Side-chain requirements of a minibinder for Methylobacterium cellulose synthase

The site on this Methylobacterium cellulose synthase posed a problem of mixed chemistry. Leucines from its helices and strands offered nonpolar surface, but they lay among charged side chains and loops with accessible backbone. A binder had to cover the hydrophobic parts while providing partners for any polar groups it buried.

Target sequence: MSTPDTHLMAQRPRWRLFLRVLAARLDSVLDADQRDALLRDVGADMARGAALPPVSTLDALEDEINEVLSDLGWGRASLALDEAARVLSIVHTHLPTIGSIEGRHGPWLSAVLEGLYTSWLAQQPHAAPGLVARRTARRTKDVLVLTYGKDSAMTGSPA

Starting 63-residue minibinder: SLDPLKPVIVSQLDRKETKAYLRYQKRIFGEKAKRTFTRLFRQHPENFAISKKELEEIFSEPN

Folding the sequences together gives this model.
């Protein structure tokens, strides 16, 4: 007879139903700004739990980020520097989705990634206080583009 | 090198923030920071919300 322990160790937990219900519950009690703030804090906590070593190149930073994302199964990051425009972009591909709730304000994990990337970049010794990763309007179903800079809502600059 | 990221960072900062940032970078990296930001200022002074004189003053301060 096979043992229950062997069977249980061979199966992966199924999280989709739980995460979908959790996301729906959060949407029912929080508005979009409150939800995004909470999820950014979750992302920041994840970055502290999976801290990056200090690195000396942008390619090394990207490699460290992708090591963690690979372990999470959360897709892949590409750091794109446009020196002429003075913009650092984070192109996140193959982002998993959770249920239908993600469609109302983009992928539910978008705010988690904003917090995650903000905190990871702040861990580097070249970081400046007050710079954040924030999603842009450029997105597809499984591609999210963020920029690293001042939060435009805090500066009051028109979009 | 993370040197290409530094122009992106400083171009986002106002005058007060730039001074604080450069003092922080000087504290962490010492003379390496002086060489780096002097070069970056020379190449693209428009990225800095401070004057050349202010840059020189920051890196002349005792730690």
């Amino acid at each position: 007879m096979s043992t229950p322990d062997t069977h249980l160790m061979a199966q992966r937990p199924r999280w989709r139903l739980f995460l979908r219900v959790l996301a729906a519950r959060l949407d029912s009690v929080l508005d979009a700004d409150q939800r995004d703030a909470l999820l950014r804090d979750v992302g920041a906590d994840m970055a502290r739990g999976a801290a990056l070593p200090p690195v000396s190149t942008l390619d090394a930073l990207e490699d460290e980020i992708n090591e963690v994302l690979s372990d999470l199964g959360w897709g892949r990051a590409s750091l794109a520097l446009d020196e002429a425009a003075r913009v650092l972009s984070i192109v996140h591909t193959h982002l998993p989705t959770i249920g239908s709730i993600e469609g109302r304000h983009g992928p539910w994990l978008s705010a988690v990634l904003e917090g995650l990337y903000t905190s990871w970049l702040a861990q580097q010794p070249h970081a400046a206080p007050g710079l954040v990763a924030r999603r842009t309007a450029r997105r597809t179903k499984d591609v999210l583009v963020l920029t690293y800079g001042k939060d435009s809502a805090m500066t009051g600059s028109p979009a | 090198s993370l040197d290409p990221l530094k122009p992106v960072i400083v171009s986002q900062l106002d005058r007060k923030e730039t001074k604080a940032y450069l003092r922080y970078q000087k504290r962490i990296f010492g003379e390496k920071a002086k060489r780096t930001f002097t070069r970056l200022f020379r190449q693209h002074p428009e990225n800095f919300a401070i004057s050349k004189k202010e840059l020189e003053e920051i890196f002349s301060e005792p730690n």

The binder's first helix lay against target Leu88, His126 and Leu131, its second helix met target residues 125–128 and Lys150, and a later loop reached target Arg86. Each candidate carried several binder replacements, made on the working design (the best so far) and compared with it. All structures and outcomes came from computational prediction, and binding was never measured.

1. Gln12Ser/Tyr21Leu/His44Asn/Glu46Arg ranked far worse, and no reliable complex emerged. Leucine could not reproduce the hydrogen bond from binder Tyr21 to the target's His126 backbone. Glu46Arg also put a positive charge where a salt bridge to target Arg86 had been, so repulsion may have contributed.

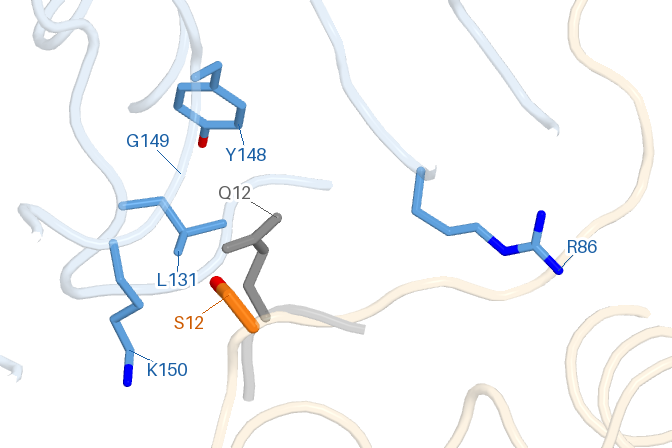
Gln12Ser overlaid on the working pose near target Gly149 and Lys150, with the old side chain gray, the new one orange and target residues blue. In every panel, a dashed line is a polar contact in that particular model; the text goes by what most predictions agree on, which may be fewer bonds.

2. Leu2His/Ile9Ala/Gln25Asn/Glu46Arg was predicted to impair binding severely. Binder Leu2 had rested against target residues 56–58 and His126, and binder Ile9 against target Leu131. A polar ring and a methyl group probably covered these surfaces poorly, although the repeated charge reversal could also explain the unresolved pose.

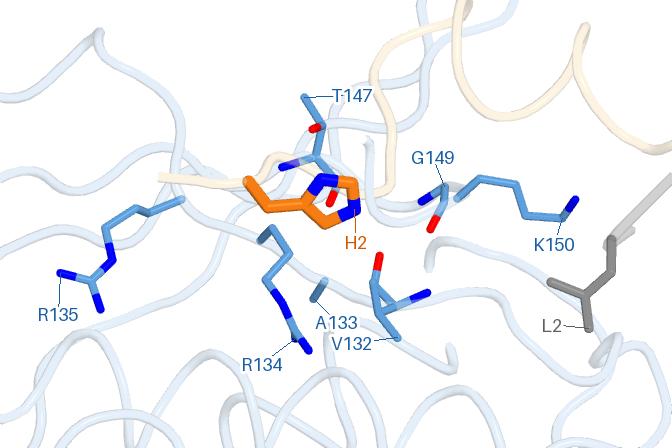
Leu2His overlaid on the working pose, with target Arg134, Arg135 and Thr147.

3. With Ser1Asn/Pro4Phe/Ser11Asp/Gln12Asn, predicted binding was greatly reduced. Binder Pro4 had contacted target Glu83 and binder Gln12 target Gly149, while both serines were marginal. Exchanging a compact proline for a bulky ring may have disturbed the helix start, but the uncertain placement left the cause open.

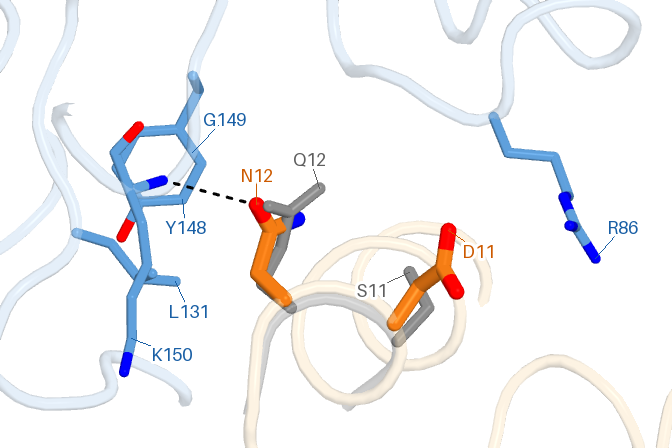
Gln12Asn and Ser11Asp with target Arg86, Leu131 and Lys150.

4. Leu2Tyr/Lys6Ser/Gln25Ile/Asn47Tyr ranked much worse and could not be placed with confidence. Isoleucine lacked the amide through which binder Gln25 had hydrogen-bonded to the target's Pro125 backbone, and serine was probably too short to replace lysine against target His126.

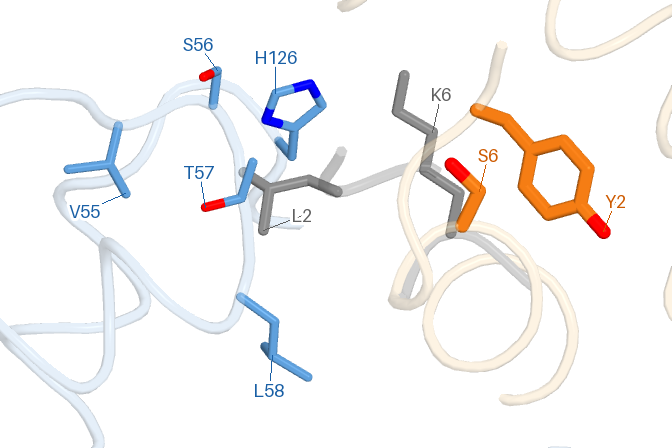
Leu2Tyr and Lys6Ser superposed near target Ser56, Leu58 and His126.

5. For Ser1Glu/Leu2Val/Lys6His/Tyr24Phe, predicted binding fell sharply, leaving no dependable pose. Binder Leu2 and Lys6 had both leaned on target His126. Shorter valine and more rigid histidine may have fitted that ring less well than the original flexible chains.

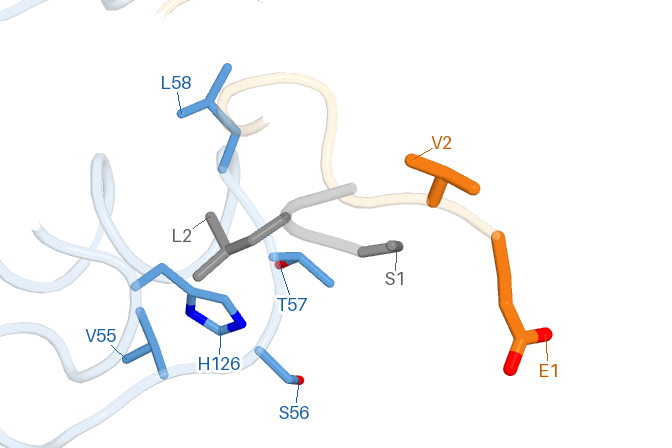
Leu2Val and Ser1Glu superposed near target Ser56, Thr57 and Leu58.

6. Ser11Tyr/Glu17Trp/Tyr24Thr/Asn47Tyr ranked far below the working design, with its position undetermined. Tryptophan removed the charge that paired binder Glu17 with target Lys150. The new tyrosines may also have crowded target Arg86, to which binder Asn47 had hydrogen-bonded.

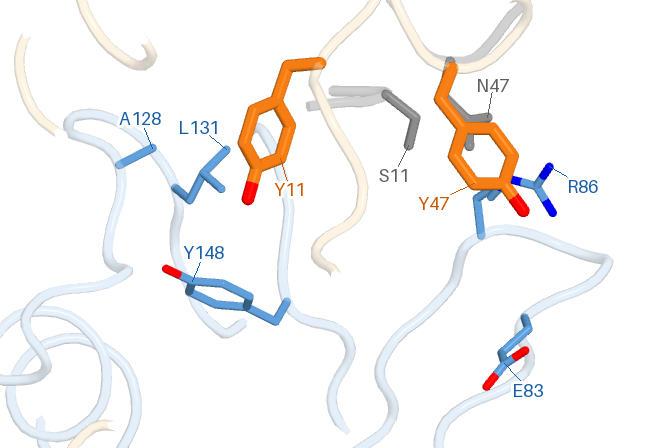
Asn47Tyr and Ser11Tyr superposed near target Glu83 and Arg86.

7. Ser1Thr/Glu17Pro/Gln25Leu/Phe29Trp was predicted to weaken binding greatly, and no convincing interface formed. Proline could not form the salt bridge to target Lys150 and risked distorting the second helix. Leucine gave up the hydrogen bond to target Pro125, while tryptophan enlarged the ring resting on that residue.

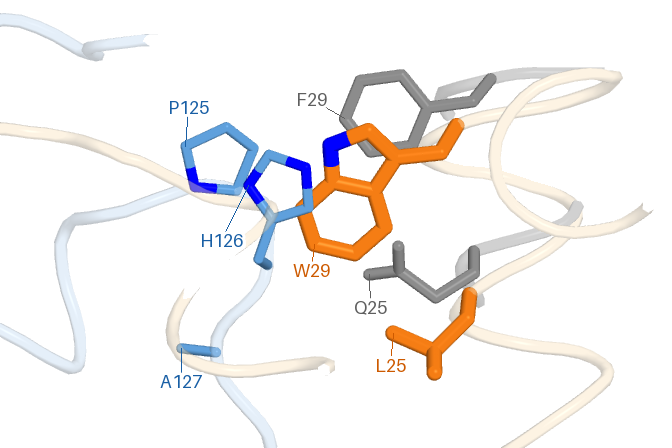
Phe29Trp and Gln25Leu superposed near target Pro125, His126 and Ala127.

8. Leu5Arg/Glu17Asp/Tyr21Asp/Glu46Gly also ranked far worse, without a credible docking position. Binder Leu5 had met target Leu88, and binder Tyr21 had covered target Ala127 and Ala128. Charged groups were probably costly to bury on these nonpolar surfaces, and glycine removed the acid facing target Arg86.

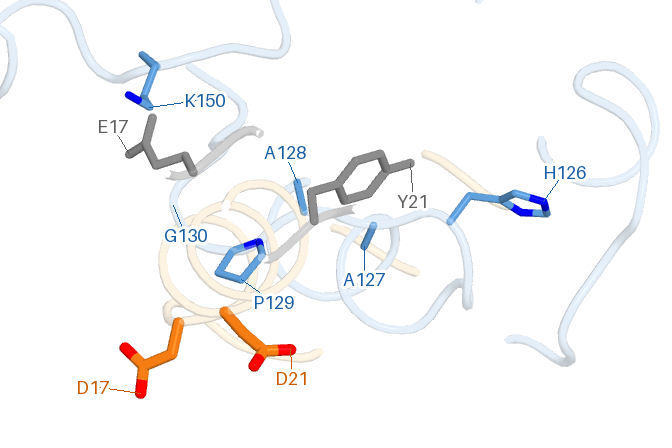
Tyr21Asp and Glu17Asp superposed near target His126, Ala128 and Lys150.

9. Ser1Arg/Val8Ile/Ser11Arg/Gln25Phe brought a large reduction in predicted binding and an uncertain pose. Binder Val8 had fitted against target Arg86 and Val87, perhaps with little room for extra bulk. Ser11Arg added a like charge near that arginine, and phenylalanine could not hydrogen-bond to target Pro125.

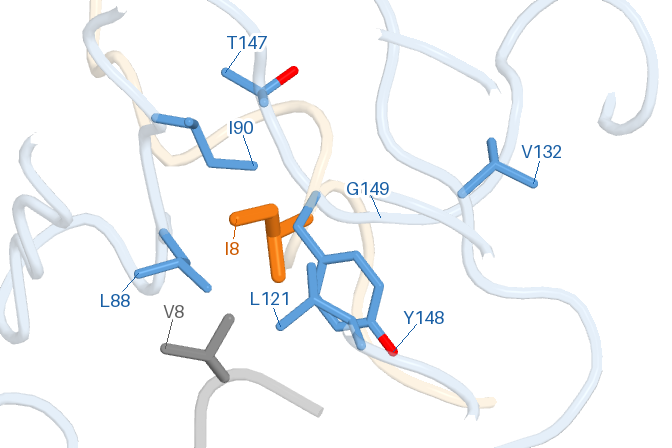
Val8Ile superposed near target Leu88, Leu121 and Tyr148.

10. Ser1Gly/Ser11Arg/Gln12Lys/Leu13Ile ranked much worse, again with no settled complex. Binder Gln12 had touched target Gly149, and binder Leu13 target Ala128. Adjacent new cations plausibly suited a region bordered by target Arg86 and Lys150 poorly.

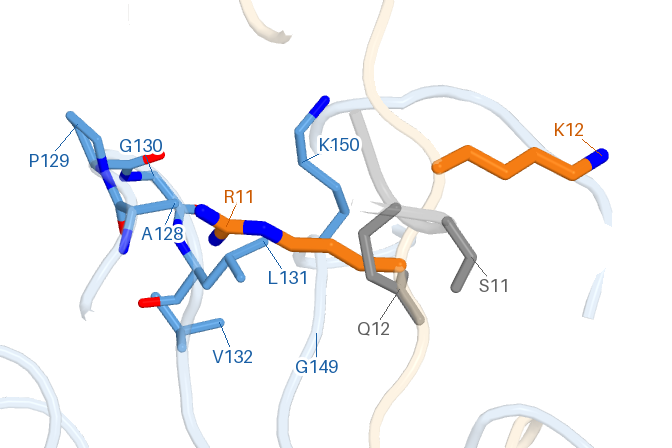
Gln12Lys and Ser11Arg superposed near target Leu131, Gly149 and Lys150.

11. Leu2Asn/Glu17Phe/Glu46Gln/Asn47Ser was predicted to impair binding heavily. It neutralized the acids paired with target Lys150 and Arg86 and made the nonpolar contact at binder position 2 polar. With no trustworthy pose, these losses could not be told apart.

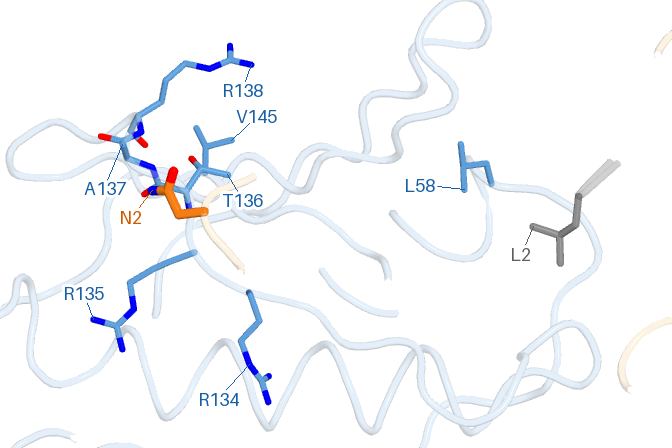
Leu2Asn overlaid on the working pose, with target Leu58, Arg134 and Arg135.

12. Val8Gln/Tyr21Gln/Tyr24Trp/Asn47Phe ranked far worse and gave no secure arrangement. Glutamine could still donate a hydrogen bond, but probably lacked the reach and flat surface that binder Tyr21 had offered target residues 126–128. Phenylalanine removed the amide bonded to target Arg86.

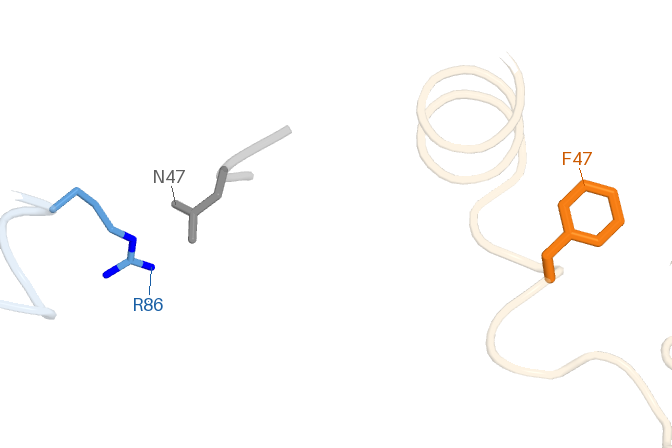
Asn47Phe superposed near target Arg86.

13. Lys6Leu/Pro7Leu/Gln12Asn/Glu57Lys ranked far better and became the working design. Whereas binder Gln12 had only rested on target Gly149, Asn12 hydrogen-bonded to the backbones of target Arg86 and Lys150 and also contacted target Leu131. The shorter amide apparently suited this spot between strands, although the same replacement had not rescued candidate 3. Binder Leu6 kept the contact with target His126 without lysine's charge, while binder Leu7 and Lys57 made no lasting contact.

Neighboring contacts shifted too. Binder Ser1 gained a backbone hydrogen bond to target Leu58, which binder Pro4 now contacted in place of Leu2. Binder Leu5 moved from target Leu88 to Tyr148. The salt bridge from binder Glu46 to target Arg86 disappeared, suggesting that it was dispensable here. No single replacement could be credited with the gain.

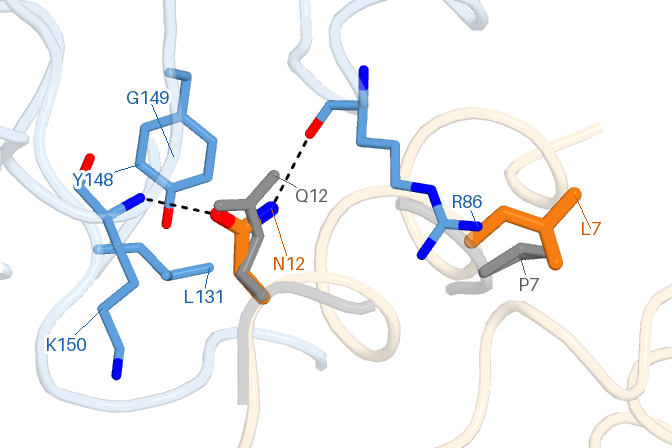
Gln12Asn and Pro7Leu with target Arg86, Leu131, Gly149 and Lys150.

14. Leu6Lys/Tyr24Phe/Glu46Phe/Asn47Arg greatly reduced predicted binding, and the pose became unreliable. Only binder Leu6, against target His126, had made a substantial contact, which was consistent with a preference for leucine there. However, the loop also lost an acid and gained a cation near target Arg86, so the reversion was not isolated.

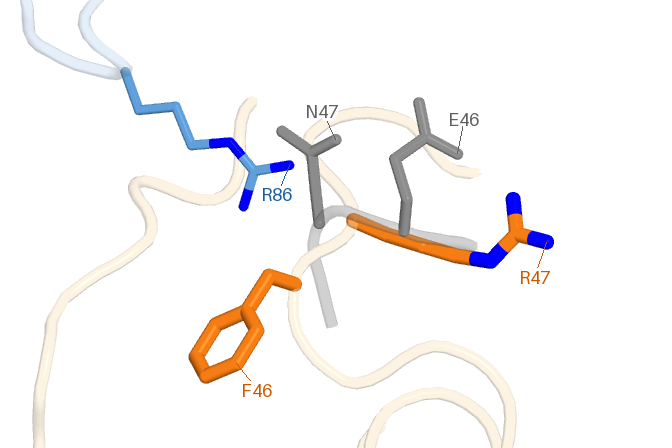
Glu46Phe and Asn47Arg superposed near target Arg86.

15. Pro4Ser/Leu6Met/Leu13Glu/Tyr24Phe ranked far worse, with no well-defined complex. Binder Pro4 had nestled against target Leu58 and Leu81, and binder Leu13 against target Ala128. Polar replacements at these hydrophobic contacts seemed likelier causes than the conservative changes accompanying them.

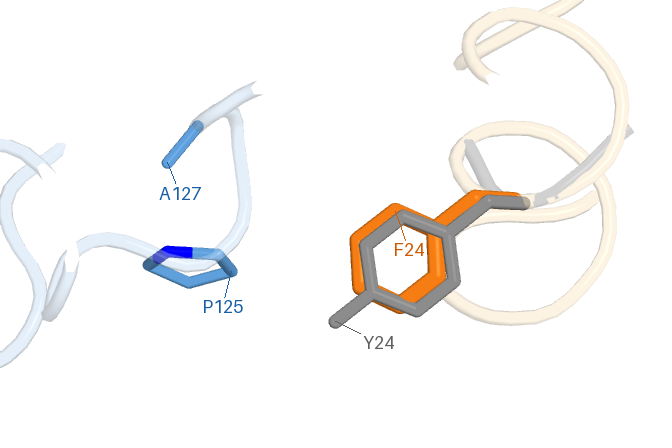
Tyr24Phe superposed near target Pro125 and Ala127.

16. Tyr24Thr/Arg27Lys/Lys53Glu/Ser60Asn was predicted to improve binding and was carried forward. Binder Tyr24 had merely grazed target Pro125, and none of the new side chains held a persistent target contact. The contacts therefore did not explain the improvement.

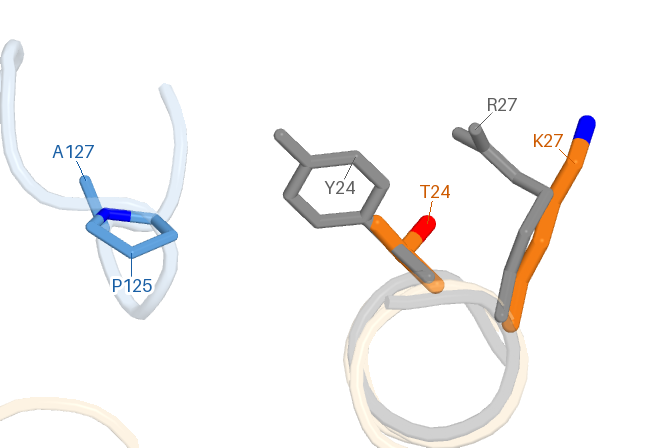
Tyr24Thr and Arg27Lys with target Pro125 and Ala127.

17. Leu5Ile/Arg15Ala/Tyr21Glu/Glu46Asp ranked much worse and lacked a confident placement. Binder Leu5 had sat among target Leu121, His126 and Tyr148, where a β-branched isomer may have fitted poorly. Glutamate also removed the ring of binder Tyr21 and the hydroxyl that could donate to the target's His126 backbone.

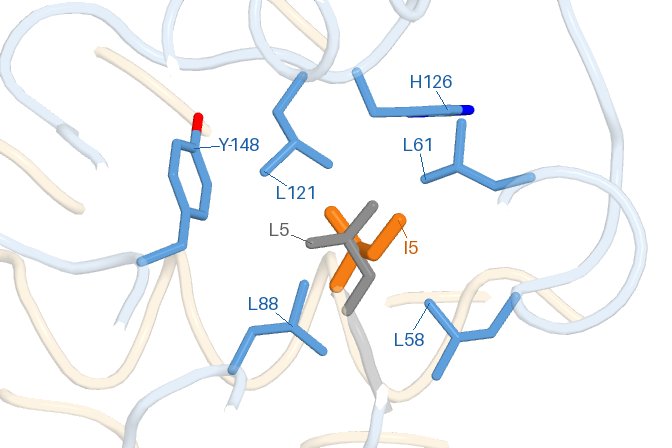
Leu5Ile with target Leu58, Leu121, His126 and Tyr148.

Candidate 16, which retained the replacements of candidate 13, was the best design overall. It ranked far better than the start and had a confidently modelled interface.

Final sequence: SLDPLLLVIVSNLDRKETKAYLRTQKKIFGEKAKRTFTRLFRQHPENFAISKEELEKIFNEPN

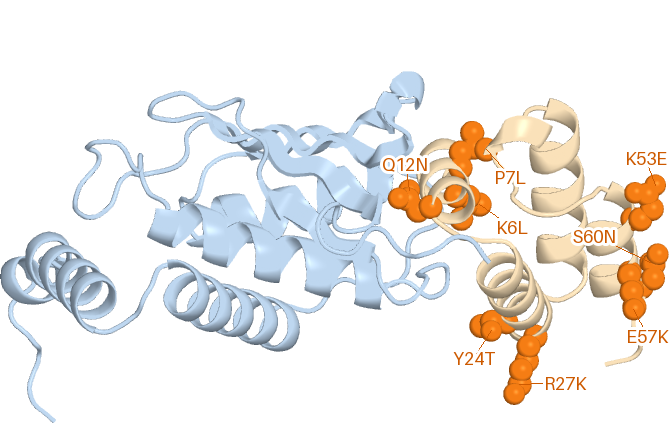
The final complex, with the target pale blue, the binder pale orange and side chains that differ from the start as orange spheres.

Because replacements always came in groups, preferences at single positions remained inferences. The predictions favored a nonpolar face on the binder's first helix: Leu2 and Leu6 against target His126, Pro4 against target Leu58 and Leu81, Leu5 against target Leu121 and Tyr148, Val8 against target Val87 and Leu88, and Ile9 against target Leu131, followed by Leu13 on target Ala128. Within this face they favored a short amide, Asn12, bonded to the backbones of target Arg86 and Lys150.

On the second helix, the favored design kept hydrogen-bond donors, Tyr21 and Gln25, for the backbones of target His126 and Pro125. It also kept aromatic Phe29 on target Pro125 and acidic Glu17 opposite target Lys150. Binder position 24 needed no aromatic ring, and position 46 no salt bridge. The predictions disfavored combinations that put polar or charged groups on the nonpolar face, altered these donors, or added cations or bulky rings beside target Arg86.